# Fitting an antibody to a cystatin domain

The binder covered a stretch of β-strands and neighbouring loops on a cystatin domain-containing protein, a surface where hydrophobic side chains lie beside acidic ones. Every structure and outcome described here was computed from models of the interface, and none was measured.

Target: MAGGWNLKEISSKLPEDVEKGFKEVTQHLVGASYEPVLYAGSQVVAGFNYMIICKQILSDKDATEHLVKLVINVFNEKWSIVDIDEIV

Starting antibody Fv: VH: EVQLVESGGGLVKPGGSLRLSCAASGFTMFFYIMHWVRQAPGKGLEWVSSINGLYGNIYYADSVKGRFTISRDNSGNSLFLQMNSLRVEDTAVYYCARSKIVDNEYSLSRNNFNWGQGTLVTVSS VL: QSVLTQTPSASGTPGQRVTISCSGSRSNIGAGFVYWFQQFPGAAPQLLIYRNNERASGVPARFSGSKSDTSASLAISGLRSEDEAHYYCAAYDDSSNSLVFGGGTKVTVL

Numbering runs sequentially along each chain and follows no antibody scheme. Binder residues carry their chain name, heavy or light, and all other residues belong to the target. Each variant was built on the running best, initially the starting design.

## CDR-H3 and the strand from Ile81 to Glu86

Given heavy Asn104 to Met and heavy Tyr106 to Val, both in CDR-H3, predicted binding dropped. Heavy Asn104 had hydrogen-bonded to the backbone of target Val82, while heavy Tyr106 had rested against Ala2 and Val45. Neither replacement could be placed reliably, so the cause remained uncertain, and the starting design stayed.

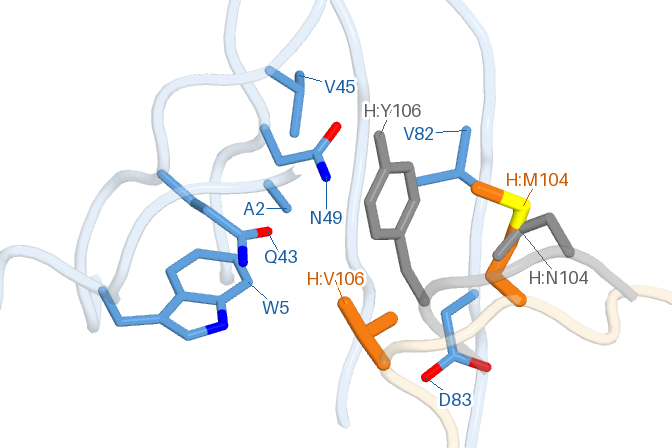
Heavy Asn104 to Met and heavy Tyr106 to Val, with old side chains gray, new ones orange, and target residues including Ala2, Val45 and Val82 blue. Each close-up shows one of several predicted models, with close polar atoms joined by dashes; some don't hold up in repeat predictions, and the text doesn't count them.

When introduced together, heavy Leu54 to Met, heavy Tyr106 to Lys and heavy Ser107 to Asp severely impaired modelled binding and were discarded. Heavy Leu54, in CDR-H2, had lain against target Leu29 and Ile84, and heavy Ser107 had grazed Asp83. Losing an aromatic ring or putting an acid near Asp83 may have hurt, but the new arrangement was too uncertain to tell.

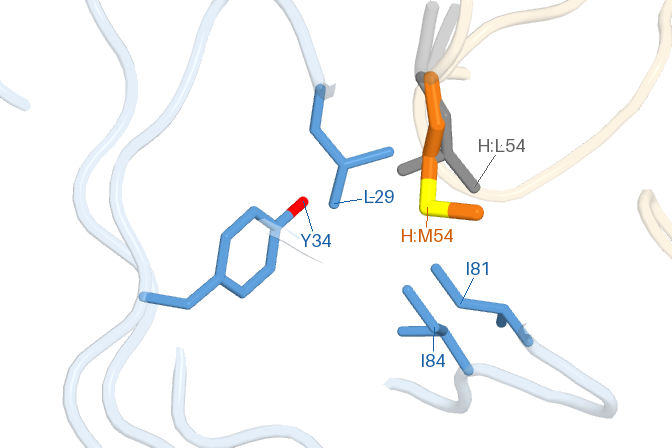
Heavy Leu54 to Met, with target Leu29, Tyr34, Ile81 and Ile84.

Against the same baseline, heavy Val102 to Phe with heavy Asn104 to Thr raised predicted affinity, and both were carried forward. The phenyl ring kept the valine's contacts with target Ile81, Val82 and Asp83 and also reached Ile84. The threonine gave up the hydrogen bond to Val82. Meanwhile heavy Tyr106 left Ala2 and Val45 to lean on Val82 and hydrogen-bond with Gln43 and Asn49. Fuller coverage of the strand plausibly helped, though neither change was tested alone.

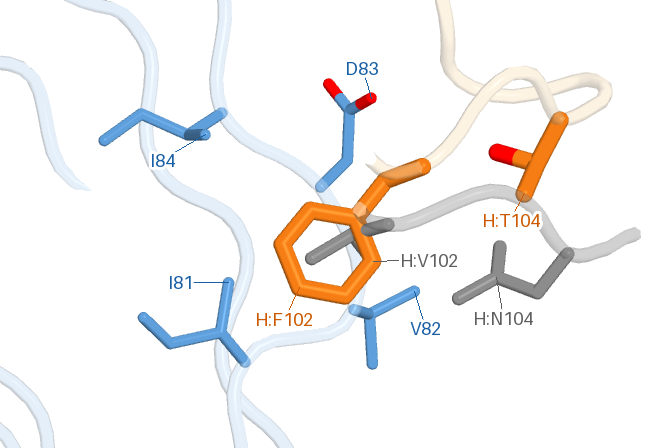
Heavy Val102 to Phe and heavy Asn104 to Thr, with target Ile81 through Ile84.

## CDR-H2 and the neighbouring hydrophobic contacts

The variant with heavy Phe31 to Trp, heavy Leu54 to Ile and heavy Tyr106 to Gly came out far behind the running best in the predictions. Heavy Phe31, in CDR-H1, had nestled among target Gln56, Val68, Ile84 and Glu86. Glycine removed the tyrosine side chain that met Trp5, Val82 and Asp83. With no dependable geometry for the new residues, the loss could not be apportioned.

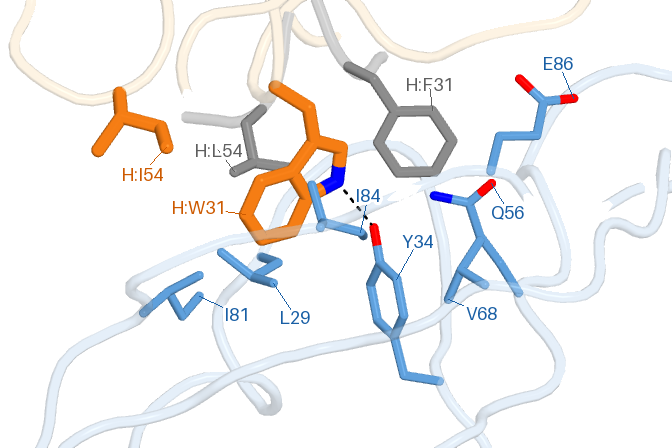
Heavy Phe31 to Trp and heavy Leu54 to Ile, with target Leu29, Gln56, Val68, Ile84 and Glu86.

Heavy Asn57 to Lys was predicted to enhance affinity and joined the running best. Neither side chain made lasting contact with the target from this CDR-H2 position. Elsewhere, heavy Phe30 gained Gln56, and heavy Phe31 exchanged Ile84 for His66. A positive charge might suit this acidic target at a distance, but no direct contact explained the gain.

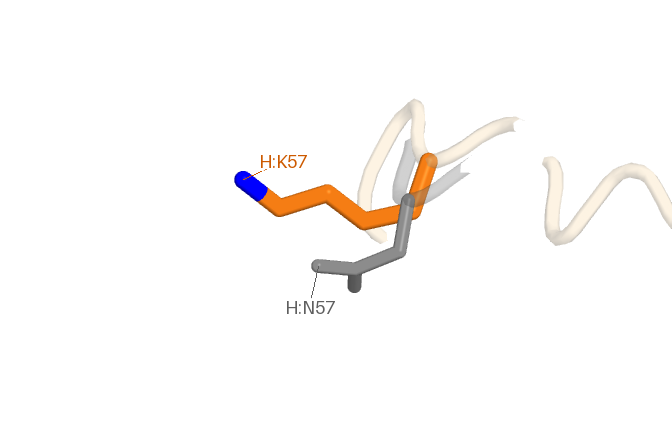
Heavy Asn57 to Lys, with no target residue near enough to draw.

With heavy Leu54 to Thr and heavy Phe102 to Ala, computed binding fell steeply, and neither change was kept. The threonine retained Leu29 and the backbone hydrogen bond to Val30 but lost Ile84. The alanine lost Asp83 and Ile84, and heavy Tyr106 let go of Trp5, Gln43 and Asn49. The shorter side chains probably covered the hydrophobic patch less well, even though heavy Phe31 regained Ile84.

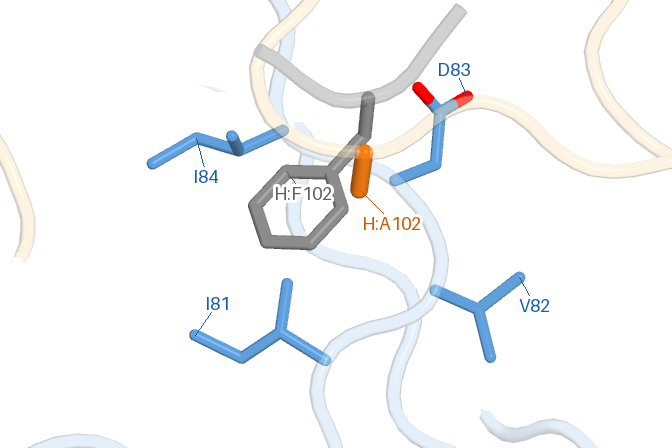
Heavy Phe102 to Ala, with target Ile81 through Ile84.

## Around the acidic residues Asp83, Asp85 and Glu86

Introducing heavy Thr28 to Ser and heavy Asn111 to Ser impaired predicted binding, so the running best stood. Heavy Thr28, in CDR-H1, had hydrogen-bonded to target Glu86, whereas serine only brushed Glu86 and His66. Threonine's methyl group may have helped orient its hydroxyl. Heavy position 111, in CDR-H3, had no stable partner either way, but heavy Lys100 lost its salt bridge to Asp83 and its hydrogen bond to the Ile84 backbone.

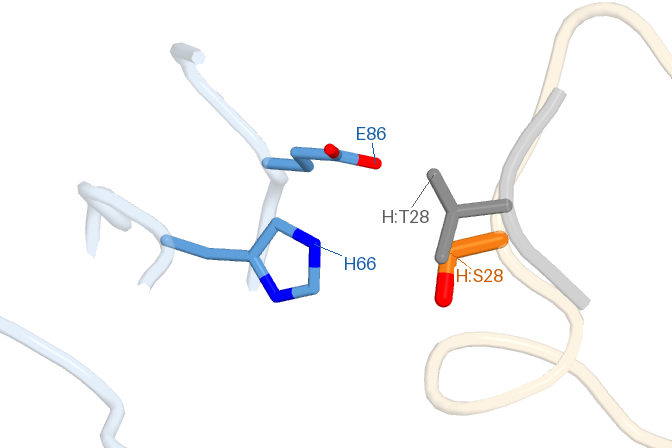
Heavy Thr28 to Ser, with target His66 and Glu86.

With the running best as the baseline, heavy Thr28 to Ser, heavy Lys100 to Arg and heavy Asn111 to Ser lowered modelled affinity and were set aside. The Glu86 hydrogen bond disappeared again. The lysine had paired with Asp83 and Asp85 and bonded to the Ile84 backbone, but arginine, despite its matching charge, found no lasting partner.

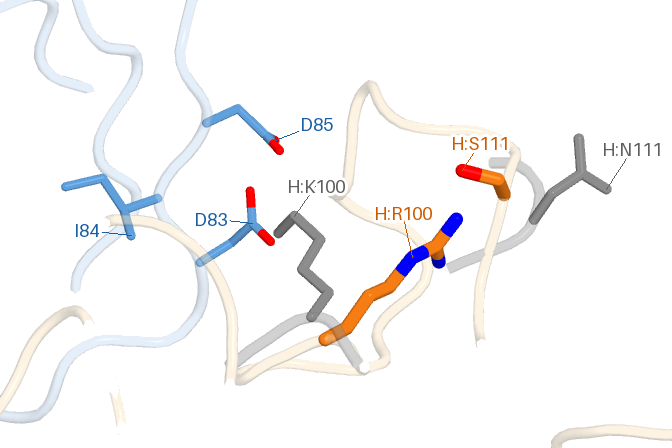
Heavy Lys100 to Arg and heavy Asn111 to Ser, with target Asp83, Ile84 and Asp85.

Heavy Thr28 to Ser, heavy Lys100 to Arg and heavy Asn112 to Ser together finished far behind the running best in the calculations. This time arginine kept a salt bridge to Asp85, but the Glu86 bond was again missing and heavy Leu54 slipped off Leu29. Heavy position 112 had no persistent contact before or after. The contacts did not clearly explain the larger loss.

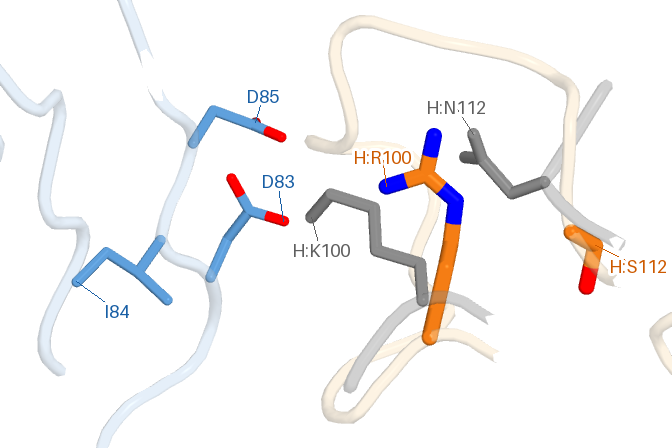
Heavy Lys100 to Arg and heavy Asn112 to Ser, with target Asp83, Ile84 and Asp85.

Heavy Gly53 to Leu, heavy Asn111 to Ser and heavy Asn112 to Ser were predicted to enhance affinity, and all were carried forward. Heavy position 53, in CDR-H2, only skimmed Val30 before and after, and neither serine engaged the target. Heavy Phe31 regained Ile84, while heavy Lys100 lost its bonds to Asp83, Ile84 and Asp85. Those bonds were apparently dispensable here, although the source of the gain was unclear.

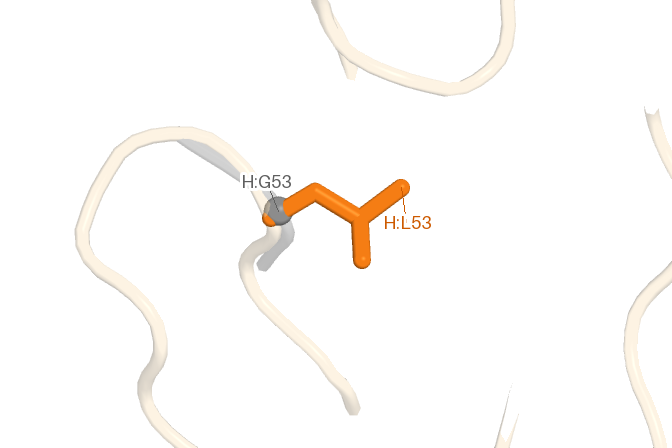
Heavy Gly53 to Leu, with no target residue near enough to draw.

## Across the strands to the Leu29 loop

Given heavy Phe31 to Trp alone, predicted binding dropped, and phenylalanine stayed. The indole added a hydrogen bond to Glu86 but lost His66. Around it, heavy Thr28 lost its own bond to Glu86, heavy Phe30 lost Gln56 and heavy Leu54 lost Ile84. The larger ring seemed to fit at its neighbours' expense, a reason to look beyond the changed residue.

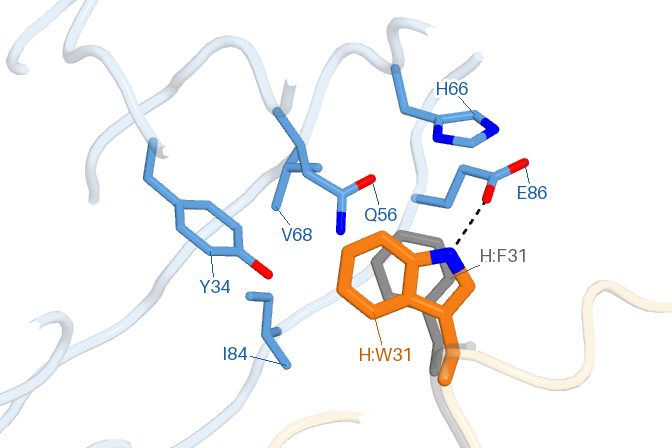
Heavy Phe31 to Trp, with target Gln56, His66, Val68, Ile84 and Glu86.

When introduced into CDR-H3, heavy Thr104 to Ile impaired computed binding and was dropped. Isoleucine pressed against Asp83, which threonine had only grazed, while heavy Tyr106 lost Val82 and Asp83. A bulkier, nonpolar group probably suited the acid poorly and may have displaced the tyrosine.

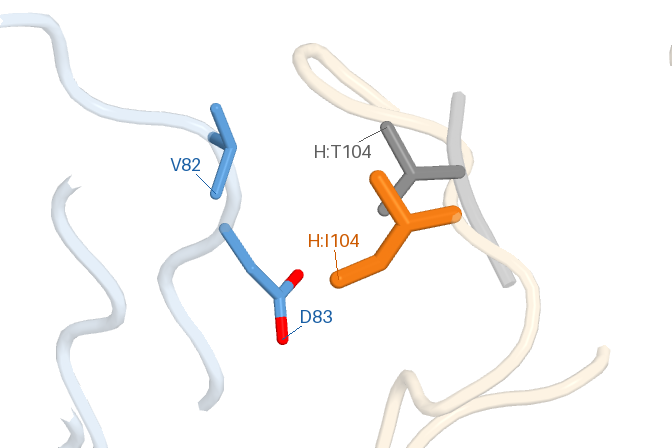
Heavy Thr104 to Ile, with target Val82 and Asp83.

Relative to the running best, heavy Leu54 to Met, heavy Ser107 to Glu and heavy Leu108 to Arg raised predicted affinity, and all were adopted. Methionine kept Leu29 and Ile84, and its backbone now bonded to Gly31 as well as Val30. In CDR-H3, the glutamate lay against Asp83, and the arginine gave up the leucine's contacts with Asp85. Heavy Thr104 gained a bond to the Val82 backbone, heavy Phe102 left Val82, and heavy Tyr106 traded its Gln43 and Asn49 bonds for contact with Val71.

Flexible methionine may have let the backbones pair more closely. However, it had also appeared in an earlier variant that fared very poorly, so it could not be credited alone.

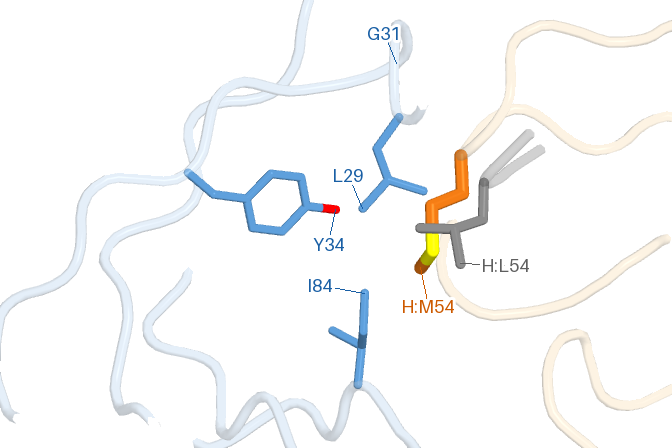
Heavy Leu54 to Met, with target Leu29, Gly31, Tyr34 and Ile84.

## The aromatic side chains and their neighbours

The combination of heavy Phe31 to Ile, heavy Tyr55 to Leu and heavy Gly56 to Ser was modelled far behind the running best. In CDR-H2, heavy Tyr55 had covered target His28 and Leu29, and heavy Gly56 had lightly touched Val30. Removing the broad aromatic faces was a plausible cost, but the replacements could not be located with confidence.

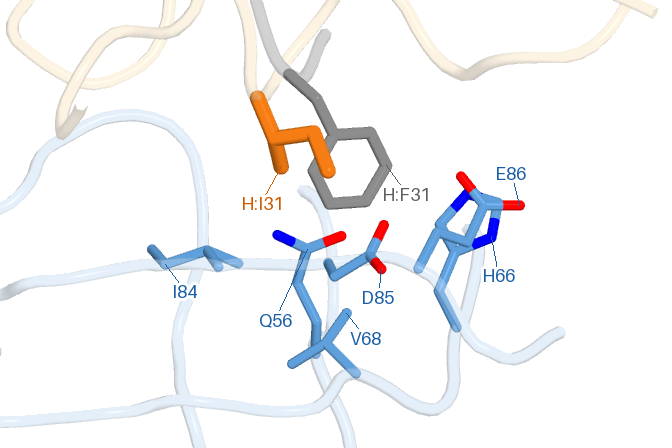
Heavy Phe31 to Ile, with target Gln56, His66, Val68, Ile84 and Glu86.

Heavy Phe31 to Ile, heavy Met54 to Val and heavy Tyr55 to Leu were predicted to reduce affinity greatly and were also discarded. The same rings were removed, along with the methionine spanning Leu29 and Ile84. The repeated loss cast suspicion on the shared changes, but again there was no trustworthy geometry to interpret.

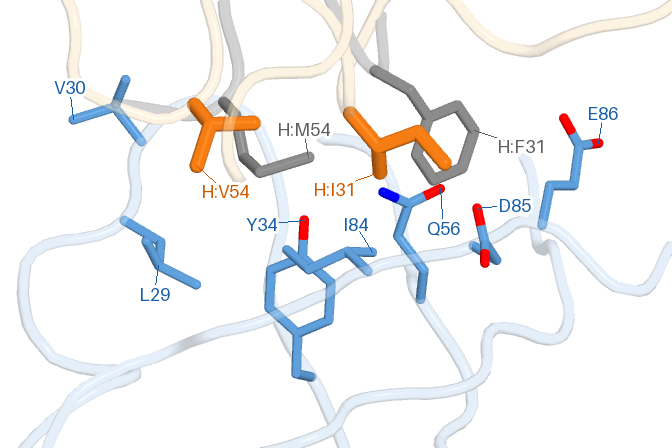
Heavy Phe31 to Ile and heavy Met54 to Val, with target Leu29, Val30, Gln56, Ile84 and Glu86.

With heavy Phe102 to Tyr, modelled binding fell, so phenylalanine remained. Tyrosine kept Ile81, Asp83 and Ile84 and even added Val82, so lost contacts were not the explanation. Its hydroxyl made no hydrogen bond to the target and may have shed water without compensation.

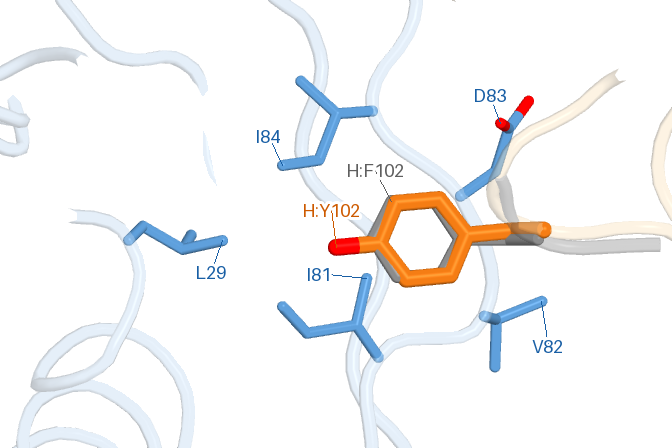
Heavy Phe102 to Tyr, with target Leu29 and Ile81 through Ile84.

Introduced as a pair, heavy Thr28 to Ser and heavy Phe31 to Trp badly impaired predicted binding and were not retained. Serine lost the Glu86 bond, and tryptophan held Ile84 and Glu86 but missed Gln56, His66 and Val68. Heavy Phe30, heavy Thr104 and heavy Tyr106 also lost contacts, suggesting that the disturbance spread from CDR-H1 to CDR-H3.

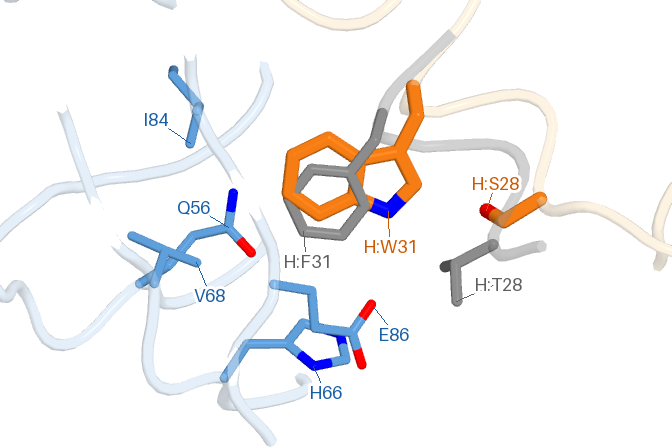
Heavy Thr28 to Ser and heavy Phe31 to Trp, with target Gln56, His66, Val68, Ile84 and Glu86.

Against the running best, heavy Leu53 to Ile sharply lowered computed affinity, and leucine was kept. Both isomers merely brushed Gly31. Farther away, heavy Arg110 lost its salt bridge to Asp83, while heavy Phe102 regained Val82. Branching next to the backbone might have strained CDR-H2, but the local contacts did not account for so large an effect.

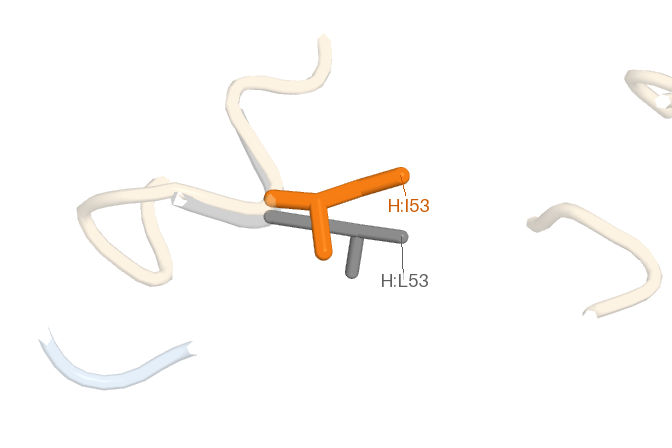
Heavy Leu53 to Ile, with no target residue near enough to draw.

## The whole interface

The best design overall carried heavy-chain changes Gly53 to Leu, Leu54 to Met, Asn57 to Lys, Val102 to Phe, Asn104 to Thr, Ser107 to Glu, Leu108 to Arg, Asn111 to Ser and Asn112 to Ser, with the light chain unchanged. It was predicted to bind far better than the start, through a confidently modelled interface.

Final design: VH: EVQLVESGGGLVKPGGSLRLSCAASGFTMFFYIMHWVRQAPGKGLEWVSSINLMYGKIYYADSVKGRFTISRDNSGNSLFLQMNSLRVEDTAVYYCARSKIFDTEYERSRSSFNWGQGTLVTVSS VL: QSVLTQTPSASGTPGQRVTISCSGSRSNIGAGFVYWFQQFPGAAPQLLIYRNNERASGVPARFSGSKSDTSASLAISGLRSEDEAHYYCAAYDDSSNSLVFGGGTKVTVL

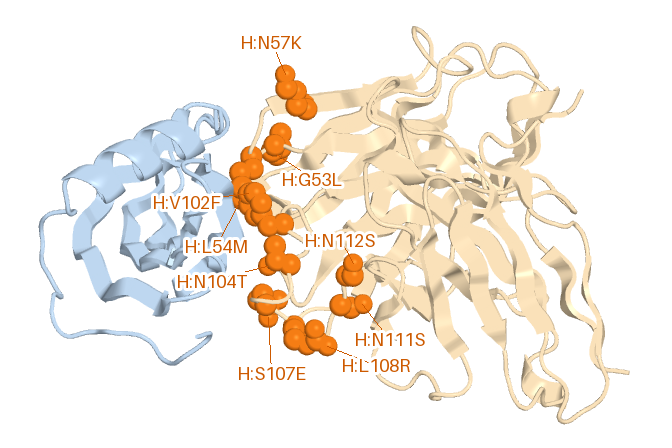
The final complex, with the target pale blue, the binder pale orange and side chains that differ from the start as orange spheres.

The predictions favored hydrophobic coverage centred on target Ile84. Heavy Phe31 linked it to Gln56, His66 and Val68, heavy Phe102 to Ile81, and heavy Met54 to Leu29, with backbone bonds to Val30 and Gly31. Other aromatic rings extended the interface: heavy Phe30 by Ala32 and Leu58, heavy Tyr55 by His28 and Leu29, and heavy Tyr106 by Trp5, Val71 and Val82.

The favored design also had well-placed polar partners. Heavy Thr28 bonded to Glu86, heavy Asn74 in the framework to Asp60, heavy Thr104 to the Val82 backbone and heavy Tyr106 to Lys69, while heavy Arg110 supplied positive charge to Asp83 and Asp85. Heavy Leu53 and heavy Lys57 were preferred despite little or no direct contact.

Single changes argued against tryptophan at heavy 31, tyrosine at heavy 102 and isoleucine at heavy 53 or 104. Combined changes argued, less decisively, against serine at heavy 28, arginine at heavy 100, β-branched residues at heavy 54 and removal of the contacting aromatic rings. On this surface, the predictions favored rings of matching size and polarity, and an extra contact did not by itself make a better design.